Design review of a minibinder against a Weeksellaceae HEAT repeat protein

The target is a HEAT repeat domain-containing protein from Weeksellaceae, possibly a single domain of the full protein.

Target sequence: MLWMRKDILKNYITSNFNKMNKIFSQETINSIKNRDTKDIIDNFLHATHDMPRSHAAILIGLRINNDYQKYSKLLLEEMAKKIHFQNVRLGIKSAWTVAISAIENLNPTDYFKIKNEFDKWDEEERKNLLEWLRHHPEHCKILKEGKV

Starting binder, 85 residues: MKKGIEKEIRKLFMEEADKVLDKAEKEELSPDELIEEFAKVLDEIFEKYKDLIDPEELRDLLRDFKRAVEDAVYQMAYYREGRRR

The target site is largely helical. It combines a hydrophobic stretch (Trp3, Leu9, Tyr12, Ile13, Phe17), a polar cluster (Asn16, Ser25, Thr28), a patch around His49 and a loop bearing Arg89 and Leu90. The binder has three helices, and the third makes most of the contacts. The structures and binding effects described here may be plausible, but all are computed and none is measured.

1. The first mutant is I35A, in binder helix 2, where the isoleucine has no steady contact with the target. Relative to the starting design, I35A makes the predicted interaction much stronger, and it is carried forward. Ala35 packs against target His49 in place of binder Asp32, while binder Phe46 reaches target Leu90 and binder Arg63 reaches target Ile92 and Trp132. Removing bulk probably lets the binder settle more snugly.

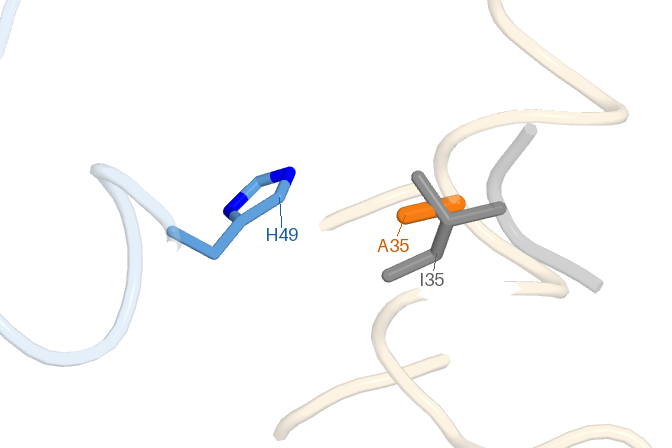
I35A beside target His49, with the old side chain gray, the new one orange and the target blue. The close-ups each come from a single predicted structure, whose polar contacts are dashed; a bond that most other predictions lack is treated as absent in the text.

2. V73T+R85T alters binder Val73, which rests against target Trp3, and the terminal Arg85, which has no lasting contact. With this pair, predicted binding weakens sharply, and both are dropped. No reliable bound arrangement emerges. A hydroxyl may be unwelcome beside the tryptophan ring, though the two changes are not separated.

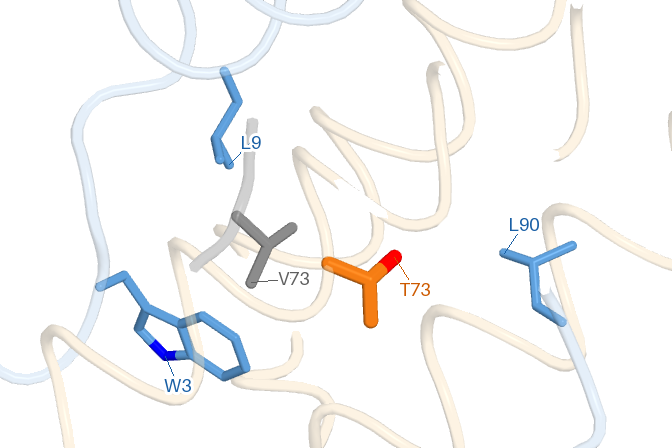
V73T with target Trp3, Leu9 and Leu90.

3. R84P replaces an arginine in the binder's tail that only grazes target Leu2 and Arg5. After this change, the modelled complex stays about as stable as before, and Arg84 is retained. The proline makes no steady contact, suggesting that this position contributes little.

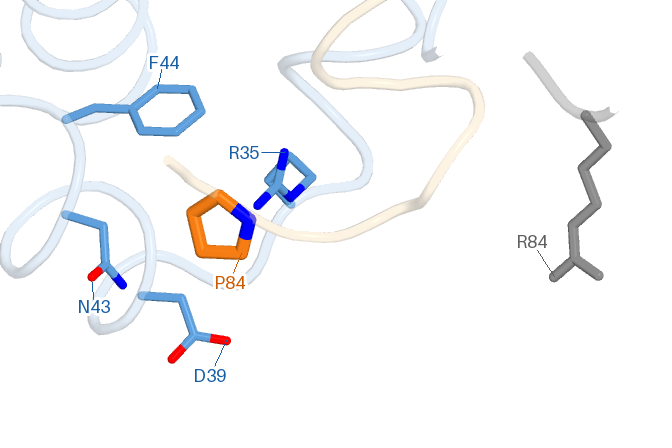
R84P, with the old binder laid onto the new pose, near target Arg35, Asp39, Asn43 and Phe44.

4. K66W changes a lysine in binder helix 3 that lies against target Gly91. Relative to the best design so far, it makes the predicted interaction much weaker and is rejected. The binder cannot be placed with confidence. A rigid indole probably lacks room where the slender lysine meets the target loop.

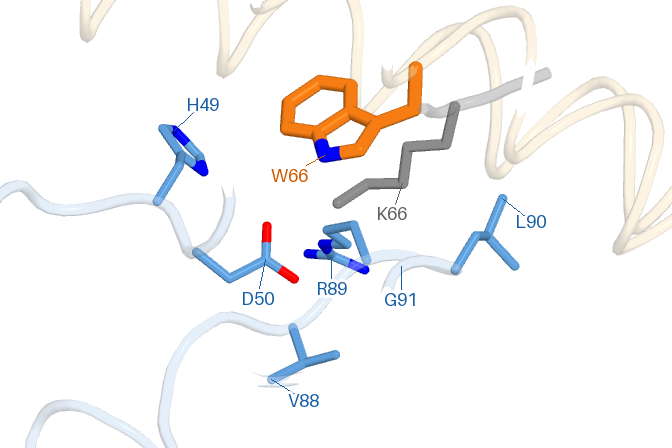
K66W among target His49, Asp50, Val88, Arg89, Leu90 and Gly91.

5. Y74F+Q75Y changes neighbors in helix 3. Binder Tyr74 contacts target His49, Met51 and Pro52; binder Gln75 touches target Tyr12 and Glu27 and hydrogen-bonds to Thr28 and Ser31. With both changes, computed binding weakens greatly, and the pair is set aside. There is no dependable pose to show whether the lost hydroxyl, the added ring or their combination is responsible.

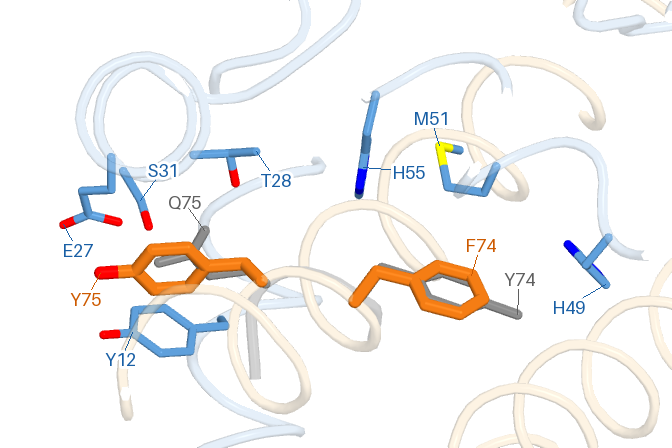
Y74F+Q75Y with target Tyr12, Glu27, Thr28, Ser31, His49, Met51 and His55.

6. M14K+S30Q alters binder Met14, which packs against target Lys10 and Phe17, and binder Ser30, which brushes target Trp3. Owing to these changes, the predicted complex weakens severely, and neither is kept. The binding geometry becomes uncertain. One possible cause is the exchange of a hydrophobic contact for a positive charge beside target Lys10, although S30Q may contribute.

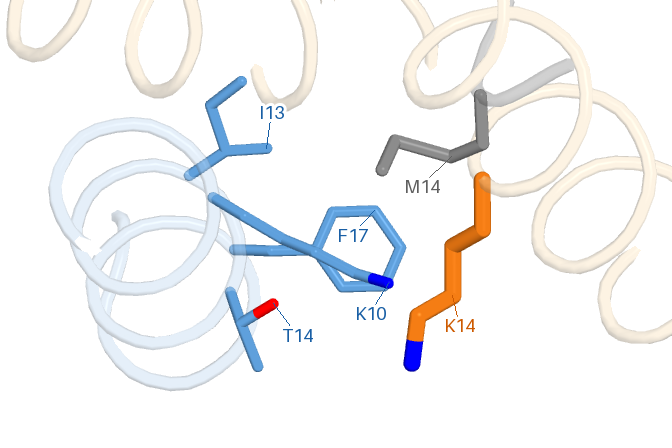
M14K with target Lys10, Ile13, Thr14 and Phe17.

7. D43I+Y78F replaces binder Asp43, salt-bridged to target Arg89, and binder Tyr78, which lies against target Phe44 and Pro52. Relative to the best design so far, the pair makes the modelled interaction much weaker and is discarded. Ile43 still touches target Arg89 but cannot pair with its charge, and Phe78 now meets target Arg35 and Phe44. The lost salt bridge is a plausible cause, but it is not tested alone.

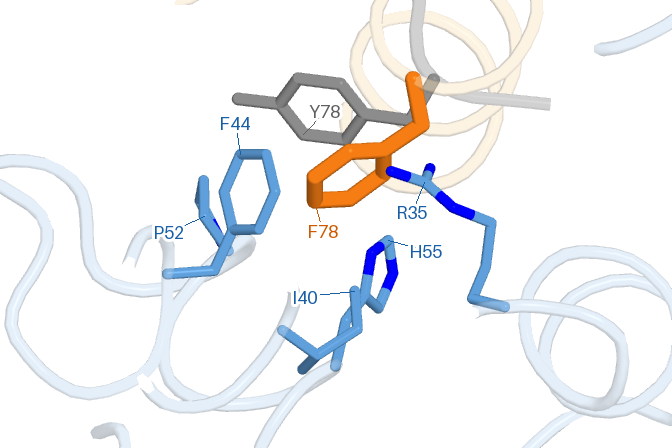
Y78F with target Arg35, Ile40, Phe44, Pro52 and His55.

8. D71E lengthens a binder aspartate that hydrogen-bonds to target Asn16, Ser25 and Thr28, and to the Ser25 backbone. With D71E, predicted binding falls steeply, so Asp71 stays. No trustworthy pose is found. Since the charge is unchanged, this polar pocket appears to need the shorter reach of aspartate.

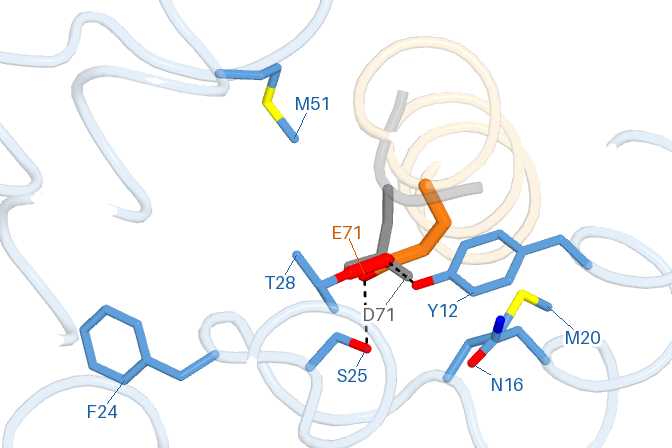
D71E with target Tyr12, Asn16, Met20, Phe24, Ser25, Thr28 and Met51.

9. A72G+M76L changes binder Ala72, seated on target Tyr12 and Ile13, and binder Met76, which spans target Trp3, Met4, Ile8, Leu9 and Tyr12. Owing to the pair, the computed complex weakens, and it is not adopted. Gly72 makes only glancing contacts, and Leu76 misses target Trp3. Thinner packing, or glycine's tendency to loosen a helix, could explain the loss.

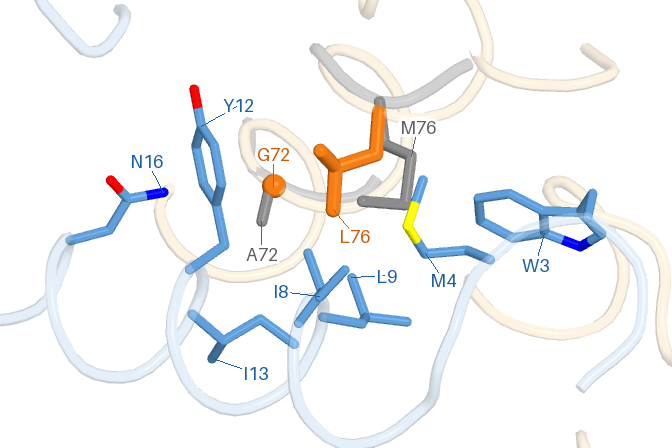
A72G+M76L with target Trp3, Met4, Ile8, Leu9, Tyr12, Ile13 and Asn16.

10. F13D replaces a ring in binder helix 1 that rests on target Phe17. Relative to the best design so far, it makes the predicted interaction far weaker and is dropped. The mutant has no well-defined placement. A carboxylate is probably a poor partner for this nonpolar surface.

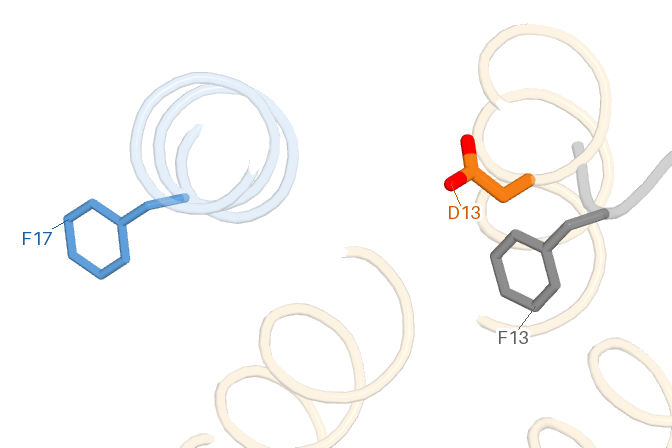
F13D beside target Phe17.

11. E15K reverses the charge of a binder helix 1 residue with no steady target contact. With E15K, predicted binding holds steady, and Glu15 remains. The lysine finds no partner either, which likely explains the tolerance.

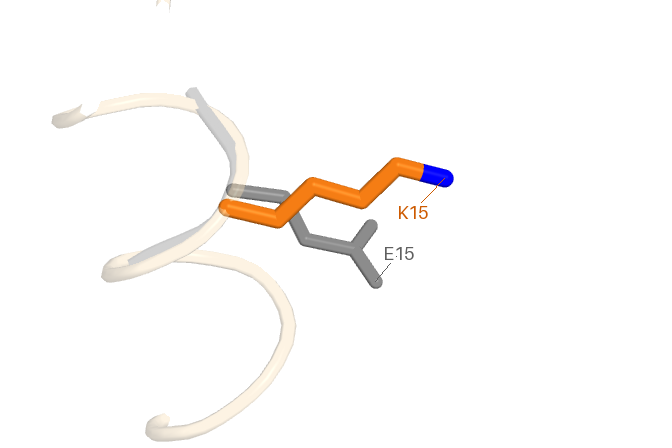
E15K, with no target residue close enough to draw.

12. R80K+R83V alters the binder's tail, where Arg80 packs against and hydrogen-bonds to target Tyr12, and Arg83 leans on target Trp3. After both changes, the modelled complex holds together much as before, and neither is carried forward. Lys80 keeps the packing without the hydrogen bond, and Val83 scarcely reaches the tryptophan, so the lost contacts seem dispensable.

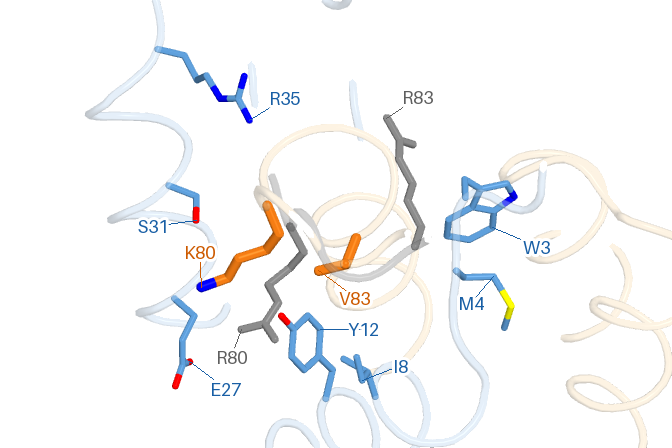
R80K+R83V with target Trp3, Met4, Ile8, Tyr12, Glu27, Ser31 and Arg35.

13. F13W+A77L enlarges binder Phe13 and Ala77, which contact target Phe17 and Trp3 respectively. Relative to the best design so far, the pair makes the computed interaction much weaker and is rejected. No credible bound structure results. Either larger side chain could crowd an already close fit.

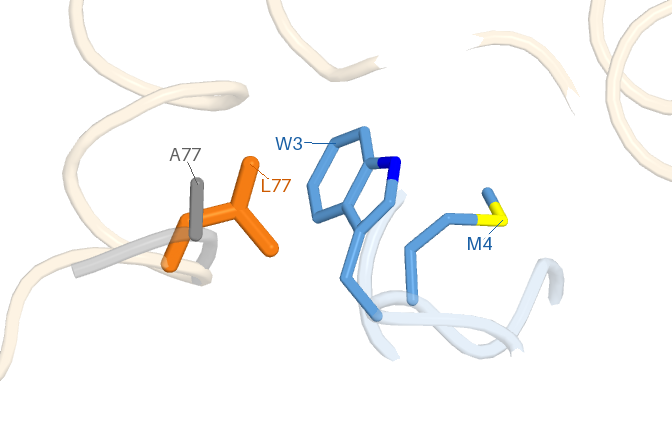
A77L near target Trp3 and Met4, with the mutant laid onto the earlier design's pose.

14. F65M replaces a ring in binder helix 3 that also lies against target Phe17. With F65M, predicted binding improves, and the change joins I35A. Met65 touches target Phe17 and Met20, and binder Arg10 gains a hydrogen bond to the target Phe17 backbone, although some contacts with target Lys6 and Leu9 are lost. The flexible side chain may let this region settle better while staying hydrophobic.

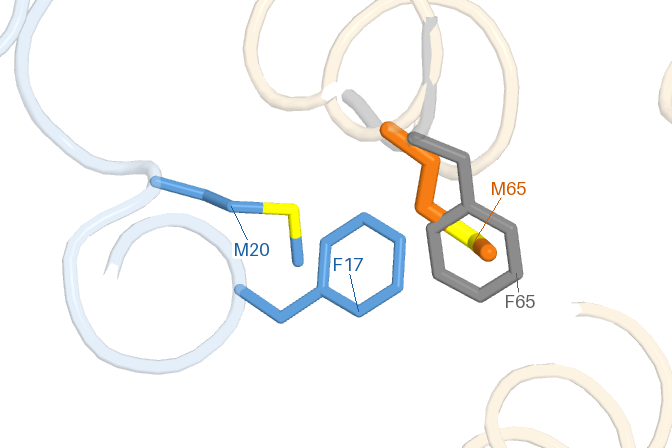
F65M with target Phe17 and Met20.

15. A39M extends a binder helix 2 alanine that lightly touches target Arg89. Owing to A39M, the predicted complex weakens greatly, so Ala39 is kept. Met39 packs against the arginine, but binder Asp43 stops doing so, and binder Phe46 and Asp60 lose contacts with target Leu90 and His136 respectively. The added bulk seems to displace more useful interactions.

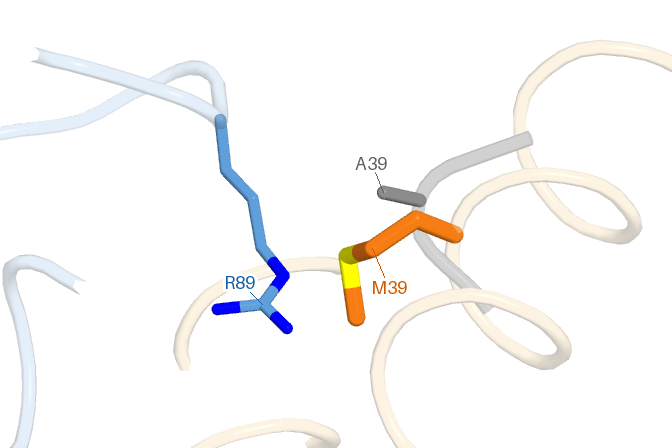
A39M beside target Arg89.

16. E6G removes a binder helix 1 side chain that skims target Met20. Relative to the best design so far, it makes the modelled interaction neither stronger nor weaker, and Glu6 stays. Gly6 has no steady contact, and the rearrangements around target Met20 appear to balance out.

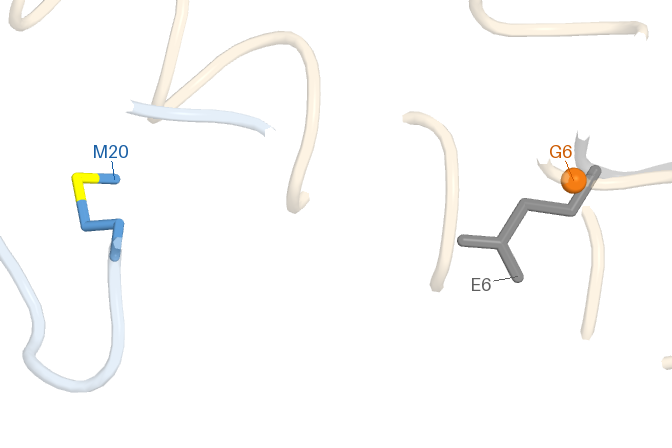
E6G near target Met20.

17. E70I replaces a binder glutamate that touches target His49 and sits near the like-charged target Asp50. With E70I, predicted binding weakens sharply, and the change is discarded. Ile70 contacts target His49 and Met51, but contacts with target Arg89, Leu90 and His136 are lost elsewhere. Any relief of repulsion is apparently outweighed, perhaps because the branched side chain shifts the binder.

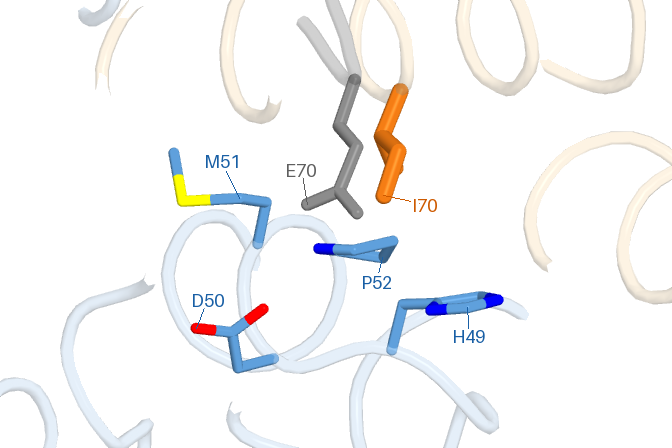
E70I with target His49, Asp50, Met51 and Pro52.

18. M65F+R67N restores phenylalanine where binder Met65 meets target Phe17 and Met20, and shortens binder Arg67, which hydrogen-bonds to the target backbone at Met20, Lys22 and Ile23. Owing to the pair, the computed complex weakens severely, and neither change is kept. Phe65 retains both partners, while Asn67 loses those bonds and touches target Ile92. Undoing F65M probably costs something, and the size of the drop suggests that losing the arginine adds to it.

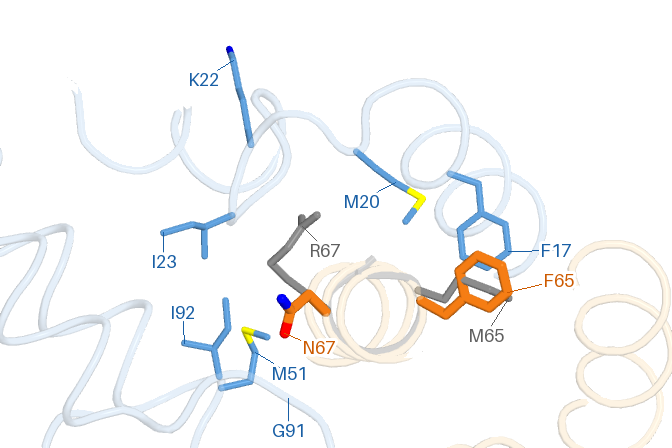
M65F+R67N with target Phe17, Met20, Lys22, Ile23, Met51, Gly91 and Ile92.

19. A24L+Q75Y changes binder Ala24, which grazes target Met4, and binder Gln75, which contacts target Tyr12 and hydrogen-bonds to Thr28 and Ser31. Relative to the best design so far, the pair makes the predicted interaction stronger and is adopted. Leu24 has no steady target contact, whereas Tyr75 lies across target Tyr12, Glu27, Thr28 and Ser31. The ring's broad packing may help, but neither change is isolated. Its acceptance here casts suspicion on Y74F in mutant 5, though the backgrounds differ.

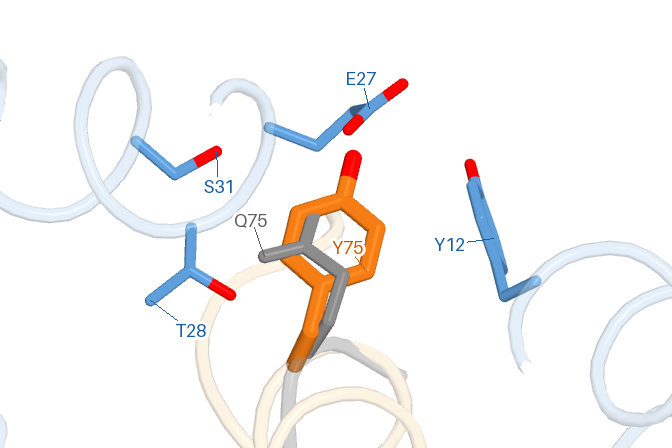
Q75Y with target Tyr12, Glu27, Thr28 and Ser31.

The best design overall is A24L+I35A+F65M+Q75Y. It is predicted to bind far better than the starting design, with a confidently modelled interface.

Final sequence: MKKGIEKEIRKLFMEEADKVLDKLEKEELSPDELAEEFAKVLDEIFEKYKDLIDPEELRDLLRDMKRAVEDAVYYMAYYREGRRR

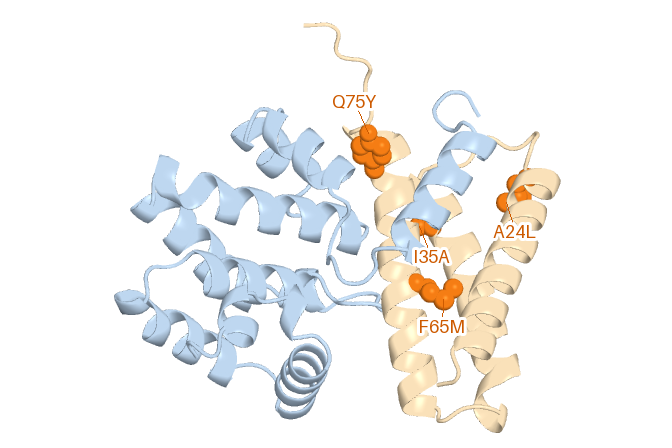
The final complex, with the target pale blue, the binder pale orange and the side chains changed from the start as orange spheres.

The predictions favor an interface carried by binder helix 3, with Asp71 in the target's polar cluster, a slender Lys66 against target Gly91 and probably Arg67 reaching the target backbone. Around target Phe17, they favor hydrophobic binder residues: Phe13, a flexible Met65 and probably Met14. Paired changes give less certain support to small Ala72 and Ala77 and nonpolar Val73 and Met76 on the binder face covering target Trp3 to Ile13. The same caution applies to binder tyrosines at 74 and 75, to binder Leu24, and to binder Asp43 opposite target Arg89.

On the binder, the predictions also favor keeping positions 35 and 39 small, and avoiding a bulky ring at 66, a longer acid at 71, a negative charge at 13 and isoleucine at 70. Binder positions 6, 15, 80, 83 and 84 accept the changes tried with little predicted effect.